# Mutating a minibinder against a Lachnospiraceae zinc ribbon domain-containing protein

The target was a zinc ribbon domain-containing protein from Lachnospiraceae.

Target sequence: MIQYICKQCGAQLELSNAGGLRCPYCGARAFLSDAELKGNAEFRKKLLSYYKAKADAKEQDYSGDTLFETNGSVSYRMQNGKTLTLSYMDRYSYPELVCYLCLETVVYVFDREEGANAFLHGISKLAFPAADVKLVRCFPQLKSKIYLDEGKLCLVYIRKPYFYPAEVFAPFASEHLAWVISRMENICCALEYSGLEHGNMTAESLFINPMTHEGMLFGDWRAVKKKESKRDLRDLREAAKSVAKDVHHPRELETFLQSEPAADAYADFAAWDQVIEIGFGGHHFTKMD

Starting binder sequence: MDPETIRRLRRIIINLLVILQKAYKKARKAGDPELAKIVRELIIIALQELFDFYDDYGRDYRR

Predicted starting complex, target first:
């Protein structure tokens, strides 16, 4: 295993099965350069195994999701006296909220019921004309609601197999960054249709499936509000920049990331589509190798 | 379908969305909620085509 030293605290960084570098002591994250990625045979082998298993599969299931790795466990007491135990790969902290990445679920545990109610209300503002509208698949689907002890409340959302926060695959080669940007533009168009601003679009809150090039927006839905700004389109650029570091990208892509967003998500997507045409010679998805 | 046709259709759908959003804003400014509703129905159809388009043509390319 290649060893890297945390620049903040001097501890050895660990390369996880998901391909990220994380300090076990201070929580700092590190991203590999293209040269480091080329030199990291273990990381590349795991990523290739992941792609091969999913590229050839006709049926998607969790048994083929070989990048998933249980790294921790936590238990909560439920109001009915039973214990809820979560086995998770990673966890994400928000004010009065912890989000757990589990094999079959994305689990939000709120310190107070009010936070969970605000979260549910935020998602409920999505305004699509029917439940079978394909846009719905980009947004969290509630599986269960669990009342915990001490006033806590747990919201359990479905994690489809192979979906991970985009940051797990960072840093991105340009072709992969391009389709991830396209998915963020798609999500922003769906939010525009509903007239909503999410306010928490990041490389951590955007989940992607590298085999299908699908995207799903998780993150913190408590602050969702009526769209009155270009915030999500600016956040799209910041998320893309955070996973683009230390990799050379076409000038047109770099210029787009520095640009002021267009007036709305549809116009911004049109601008992005021109970047694909000029910078990449057309739109071609590439599987992550 | 060949790559050039795919690219042209994608651009048509994206440009349609831009035009429909402008029409939506005009209908709202005019205070015509029935027209605005009709335009939104067209927008959602175009959005679904855009999502289908990326699902159908953009994800199965092989190197």
């Amino acid at each position: 295993m290649i060893q890297y030293i945390c620049k903040q605290c001097g501890a050895q960084l660990e390369l996880s099965n998901a391909g990220g570098l994380r300090c076990p002591y201070c929580g700092a994250r590190a991203f590999l350069s293209d040269a480091e990625l080329k030199g990291n045979a273990e990381f590349r082998k795991k990523l290739l195994s992941y792609y091969k298993a999913k590229a050839d599969a006709k049926e998607q299931d969790y048994s083929g999701d070989t990048l998933f790795e249980t790294n921790g466990s936590v238990s909560y007491r439920m109001q009915n006296g039973k214990t809820l135990t979560l086995s998770y790969m990673d966890r994400y902290s928000y004010p009065e909220l912890v989000c757990y990445l589990c094999l079959e679920t994305v689990v939000y545990v709120f310190d107070r019921e009010e936070g969970a109610n605000a979260f549910l209300h935020g998602i409920s503002k999505l305004a699509f004309p029917a439940a079978d509208v394909k846009l719905v698949r980009c947004f969290p689907q509630l599986k269960s609601k669990i009342y915990l002890d001490e006033g806590k409340l747990c919201l359990v959302y479905i994690r489809k197999p192979y979906f991970y926060p985009a940051e797990v695959f960072a840093p991105f080669a340009s072709e992969h960054l391009a389709w991830v940007i396209s998915r963020m533009e798609n999500i922003c168009c769906a939010l525009e249709y509903s007239g909503l601003e999410h306010g928490n679009m990041t490389a951590e809150s955007l989940f992607i499936n590298p085999m299908t090039h699908e995207g799903m927006l998780f993150g913190d839905w408590r602050a969702v509000k009526k769209k009155e700004s270009k915030r999500d389109l600016r956040d799209l650029r910041e998320a893309a920049k955070s996973v683009a570091k230390d990799v050379h990208h076409p000038r047109e892509l770099e210029t787009f990331l520095q640009s002021e967003p267009a007036a709305d998500a549809y116009a911004d997507f049109a601008a992005w589509d021109q970047v694909i045409e000029i910078g990449f010679g057309g739109h071609h998805f590439t599987k992550m190798d | 379908m060949d790559p050039e046709t795919i690219r042209r259709l994608r651009r048509i759908i994206i440009n349609l969305l831009v035009i429909l959003q402008k029409a939506y804003k005009k209908a709202r400014k005019a205070g015509d909620p029935e027209l605005a509703k009709i335009v939104r129905e067209l927008i959602i159809i175009a959005l679904q085509e855009l999502f289908d388009f990326y699902d159908d043509y953009g994800r199965d390319y092989r190197r």

All structures and binding effects here are model predictions, and experiments might show something different.

## Helix 2 and the C-terminal tail

With Q48E+D55E, the binder was predicted to bind the target about equally well. In helix 2, Q48 had rested on target V133; E48 kept that contact, reached target K134 and hydrogen-bonded to the backbone of K134 and L135. E55 preserved the salt bridge to target R137 but sat near the like-charged target E214, and binder I44 lost touch with target L135. These changes may have cancelled out, and the starting design remained the parent sequence.

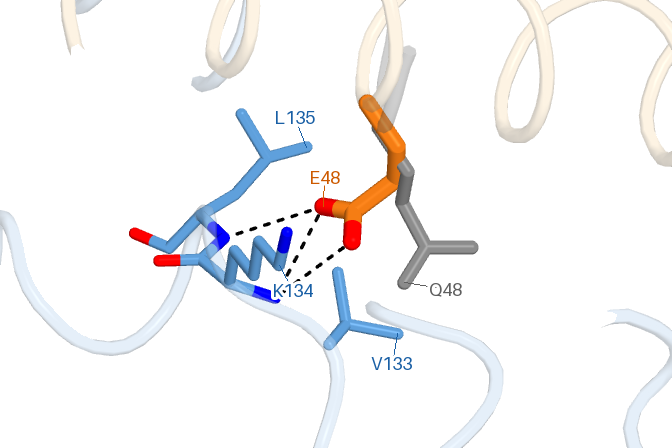
Q48E beside target V133, K134 and L135, with the old side chain in gray, the new one in orange and target residues in blue. The close-ups each come from a single predicted structure, whose polar contacts are dashed; the text goes by what most predictions agree on, which may be fewer bonds.

The complex bearing Y61L+R63F was likely tighter than that of the parent sequence. Y61 had leaned on target H284, whereas L61 found no lasting partner. At the tail, R63 had only grazed target D289, but F63 lay against target I276 and hydrogen-bonded through its backbone to target S182 and R183. The binder also shifted, adding salt bridges from its R11 to target D273 and from its D55 to target K52. Burying an aromatic ring plausibly helped, although the two mutations were not separated. Both were carried forward.

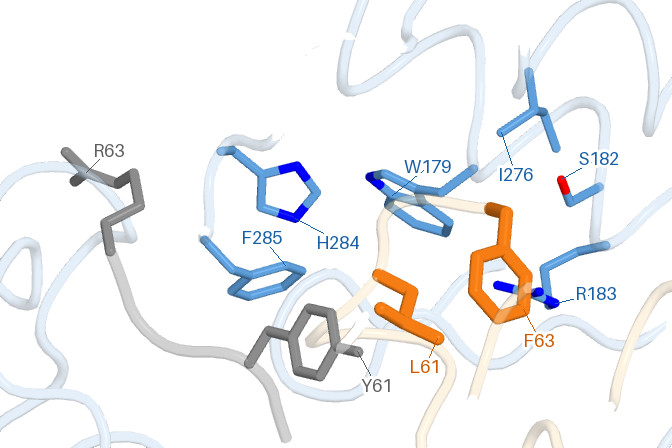
R63F and Y61L near target W179, S182, R183, I276 and H284, with the old binder laid onto the new pose.

## Helix 1 and its neighbors

Versus the parent sequence, the R11A+L17Q+Q21R+L50F variant was probably a far weaker binder. It could not be placed reliably, so only the old contacts offer clues. R11 had formed salt bridges with target D273 and E277, L17 and Q21 had lain against target Y266, and L50 in helix 2 had touched target F269. Removing a positive charge while disturbing the packing on two aromatic rings may have been too much. The parent sequence was kept.

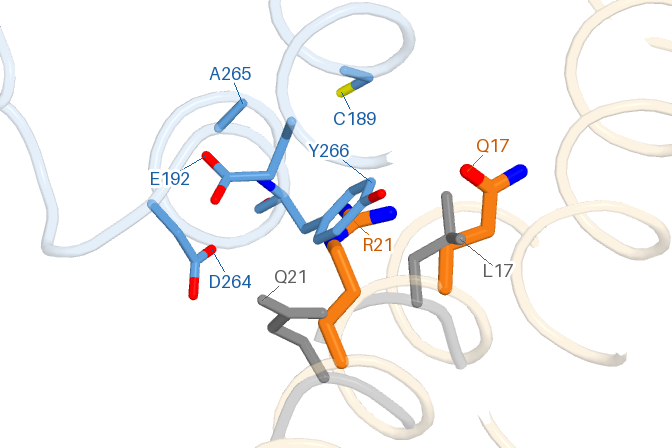
Q21R and L17Q near target E192, D264 and Y266, with the variant laid onto the earlier design's pose.

## Along the length of helix 2

The predicted binding outcome for R40K+Q48E+R59P+R62W, compared with the parent sequence, was a wash. K40, like R40, lay on target Y193 and hydrogen-bonded to its backbone, and E48 again bonded to the backbone of target K134 and L135. P59 gave up the arginine's network, including a salt bridge to target D34, and touched only target L48. W62 traded a salt bridge with target E175 for packing on target A178 and H213. New contacts may have offset the lost ones, and none of these mutations was retained.

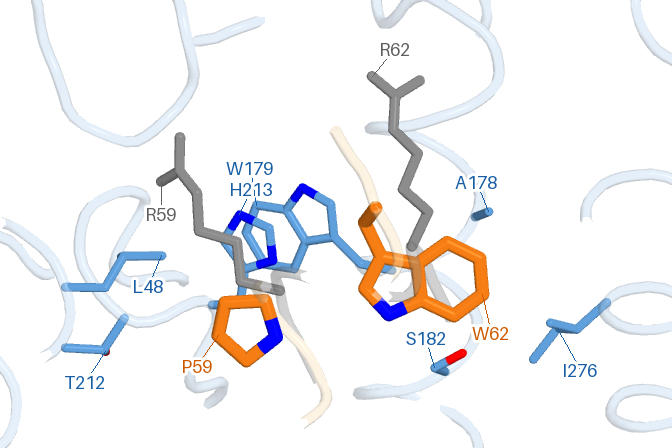
R62W and R59P among target L48, A178, W179, T212 and H213.

The interaction made by the K22E+R40H+D52S+D60E variant was predicted to gain strength over the parent sequence. H40 preserved the arginine's contacts with target Y193. S52 replaced a salt bridge to target K134 with a hydrogen bond, while binder Q48 gained packing on K134 and a bond to its backbone. However, E60 lost the salt bridge to target R44, and E22 in helix 1 brought a negative charge near target D264, where K22 had made no stable contact. The contacts do not clearly explain the gain. This variant became the parent sequence.

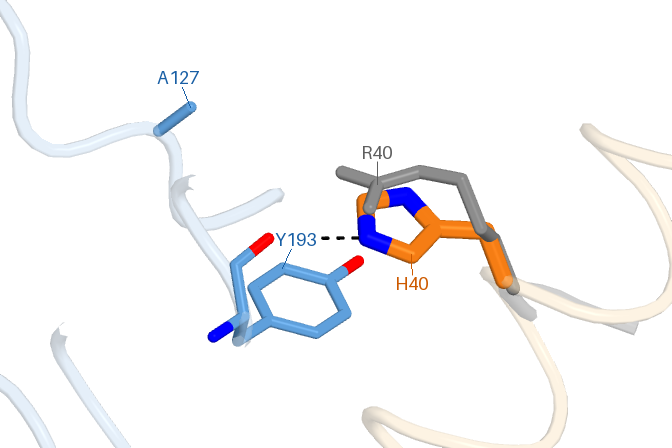
R40H next to target A127 and Y193.

## Around target Y193 and Y266

For L17H+Q21R+K25L+H40W, the computed result was much weaker binding, with no dependable binding position. L17 and Q21 had covered target Y266, K25 had paired with target D264, and H40 had sat on target Y193. Leucine cannot form a salt bridge, and tryptophan may have been too bulky. This was also another large loss in which L17 became more polar and Q21 became arginine, which casts suspicion on that pair without isolating either. The variant was dropped.

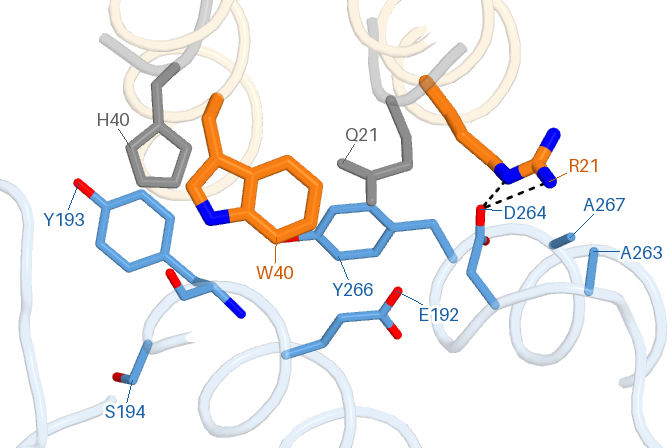
Q21R and H40W near target E192, Y193, D264 and Y266.

With I43W+F63V, the binder was predicted to bind far worse, and it had no trustworthy placement. I43 had rested on target Y193, where a large indole might not fit. In the parent sequence, F63 by now nestled among target E175, A178, W179, I276 and F280, a mostly nonpolar pocket that valine would fill poorly. Either mutation could have been responsible, and neither was kept.

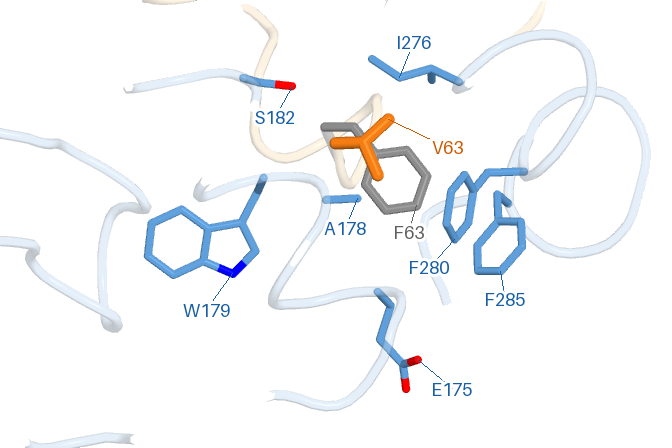
F63V among target E175, A178, W179, I276 and F280.

## Around target N186 and D273

The complex bearing P3R+Y54N was likely tighter than that of the parent sequence. Neither proline nor arginine at binder position 3 made steady contact. In helix 2, Y54 had leaned on target R183, whereas the smaller N54 hydrogen-bonded to target N186. A compact amide may suit this polar spot better than a ring, though an indirect effect of P3R on helix 1 cannot be excluded. Both mutations entered the parent sequence.

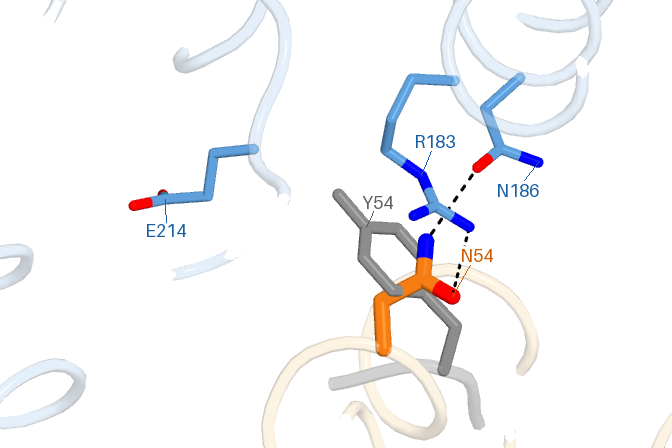
Y54N with target R183, N186 and E214.

Versus the parent sequence, R11K+L50K probably gave the weaker binder. R11 had bridged both target D273 and E277; K11 kept only the D273 bridge and hydrogen-bonded to target Q274. K50 still touched target F269 and added a hydrogen bond to target N186, but it put a charge where leucine had offered pure hydrocarbon. The binder shifted, and its F63 lost contact with target W179. The new hydrogen bonds apparently did not repay these costs, and the variant was set aside.

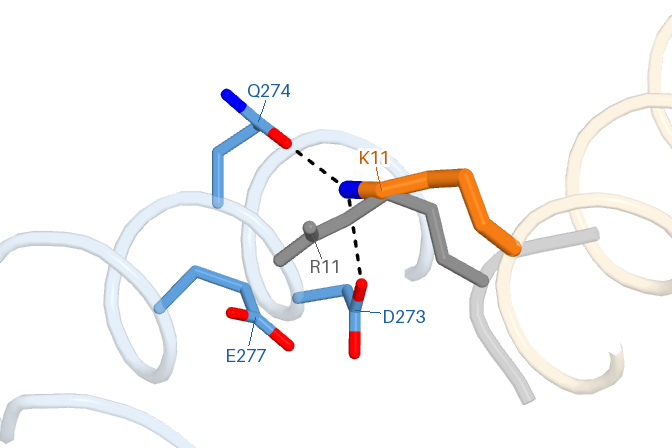
R11K facing target D273, Q274 and E277.

The predicted outcome for R10Q+E60Y, relative to the parent sequence, was a loss. R10 had formed a salt bridge with target D273, despite lying near the positive target R183, and Q10 made no lasting contact. Binder R7 picked up a bridge to D273, and Y60 packed on target R44, L48 and M288 where E60 had been free. Yet F63 again slipped off target W179. The added contacts seemingly mattered less than those lost, so the parent sequence stood.

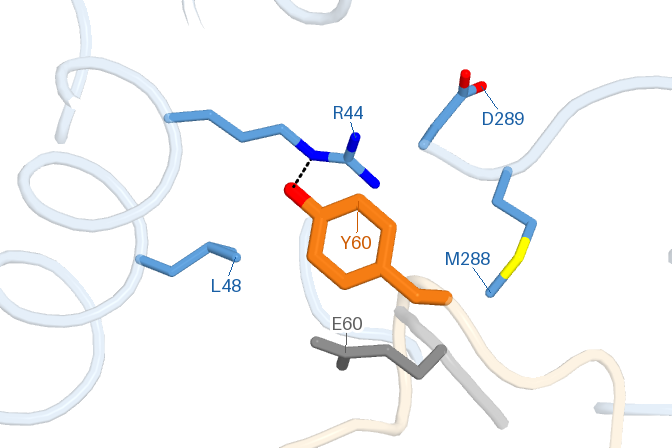
E60Y alongside target R44, L48, M288 and D289.

## The binder's two ends

The interaction made by E4S+F63K was predicted to lose strength against the parent sequence. Binder position 4 had no steady contact before or after. K63 abandoned the phenylalanine's pocket around target W179 and I276, along with the backbone hydrogen bond to target S182, and the binder moved. A charged, flexible side chain is a poor match for that pocket, making F63K the likelier cause. Neither mutation was carried forward.

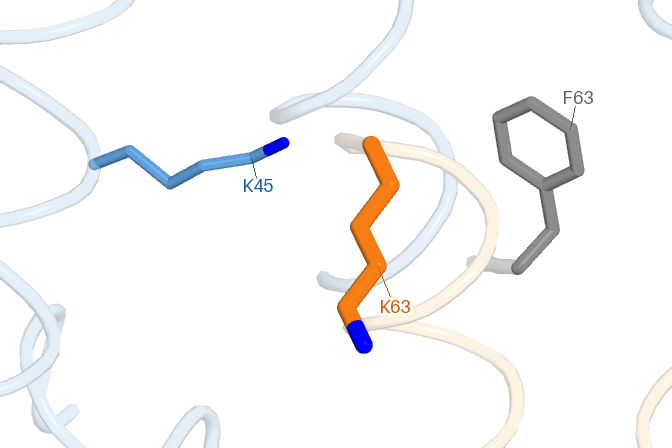
F63K with target K45, the old binder laid onto the new pose.

## The surface around target L135

Weaker binding was computed for H40K+I44R+Q48M+E60D. K40 kept most of the histidine's contacts with target Y193, and position 60 remained free. I44 had packed on target P129, L135 and Y193; R44 kept Y193 but exchanged the others for a salt bridge with target D132. M48 moved from target K134 to D132 and L135. The binder shifted, and its F63 left target A178 and W179. The salt bridge may have been a poor substitute for hydrophobic packing, and the parent sequence was retained.

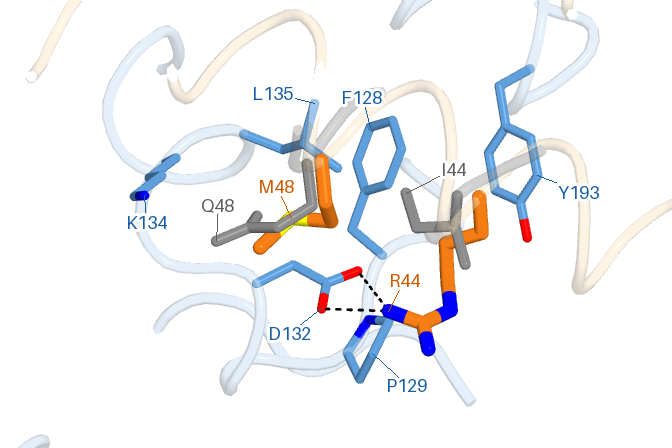
I44R and Q48M among target P129, D132, K134, L135 and Y193.

With R3E+R10P+L17R+F51G, the binder was predicted to bind far worse and found no convincing position. R3 had been free, but R10 had paired with target D273, L17 had touched target Y266, and F51 had packed against target K134, L135, C138 and N186. Proline and glycine both tend to destabilize helices, glycine would also vacate the ring's site, and R17 put a charge in place of a hydrophobic contact. The blame could not be divided, and the variant was discarded.

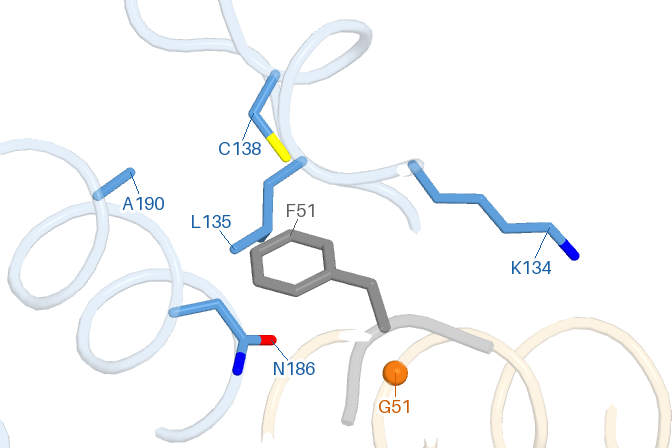
F51G beside target K134, L135, C138 and N186.

The complex bearing L47V+D55N was likely much looser than that of the parent sequence. L47 had spanned target L135, Y193 and Y266, while the shorter V47 touched L135 and C189 and missed both tyrosines. Neutral N55 lost the salt bridges to target K134 and R137 and rested on target E214 instead. The binder shifted, and F63 lost target W179. Reduced reach and lost charge could each have contributed, and neither mutation was kept.

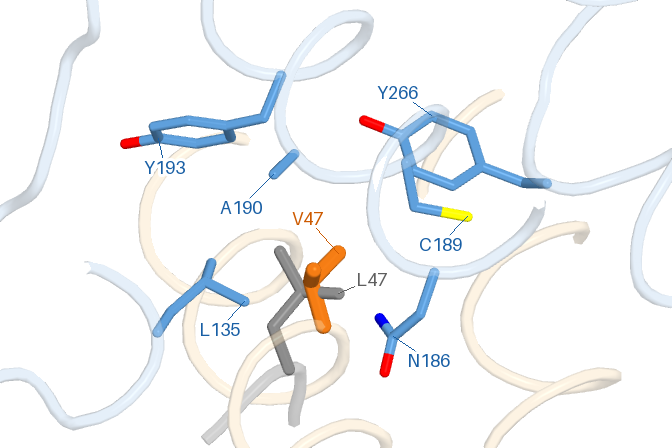
L47V surrounded by target L135, C189, Y193 and Y266.

## What the target wants from a binder

The best design carried P3R+K22E+R40H+D52S+Y54N+D60E+Y61L+R63F. It had a confidently modelled interface and was predicted to bind far better than the start.

Final binder sequence: MDRETIRRLRRIIINLLVILQEAYKKARKAGDPELAKIVHELIIIALQELFSFNDDYGRELRF

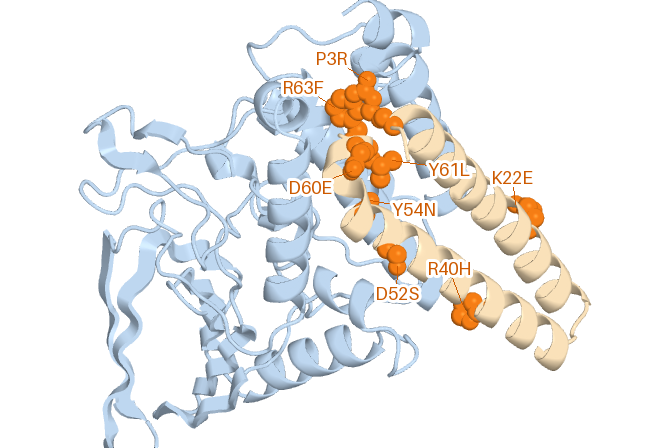
The final complex, with the target in pale blue, the binder in pale orange and side chains that differ from the start as orange spheres.

Because mutations came in groups, preferences at single positions are inferences. The predictions favor a hydrophobic core in which binder I14, L17, V18, I43, I44, L47, L50 and F51 cover the surface formed by target L135, Y193, Y266 and F269. They also favor phenylalanine at binder position 63, seated among target W179, I276 and F280.

Around that core, they favor binder arginines at 10 and 11 facing target D273 and E277, K25 facing target D264, and an acidic residue at 55 facing target K134 and R137. Small polar side chains appear to suit positions 52 and 54, hydrogen-bonding to target K134 and N186. Binder position 40 held target Y193 as arginine, lysine or histidine, and position 48 accepted glutamine or glutamate.

The predictions argue against putting charged or polar residues into the core, shrinking L47 or F51, crowding target Y193 with tryptophan, and removing the charges at binder positions 10, 11 and 55. They also disfavor changes that pull F63 away from its pocket, even when new contacts appear elsewhere.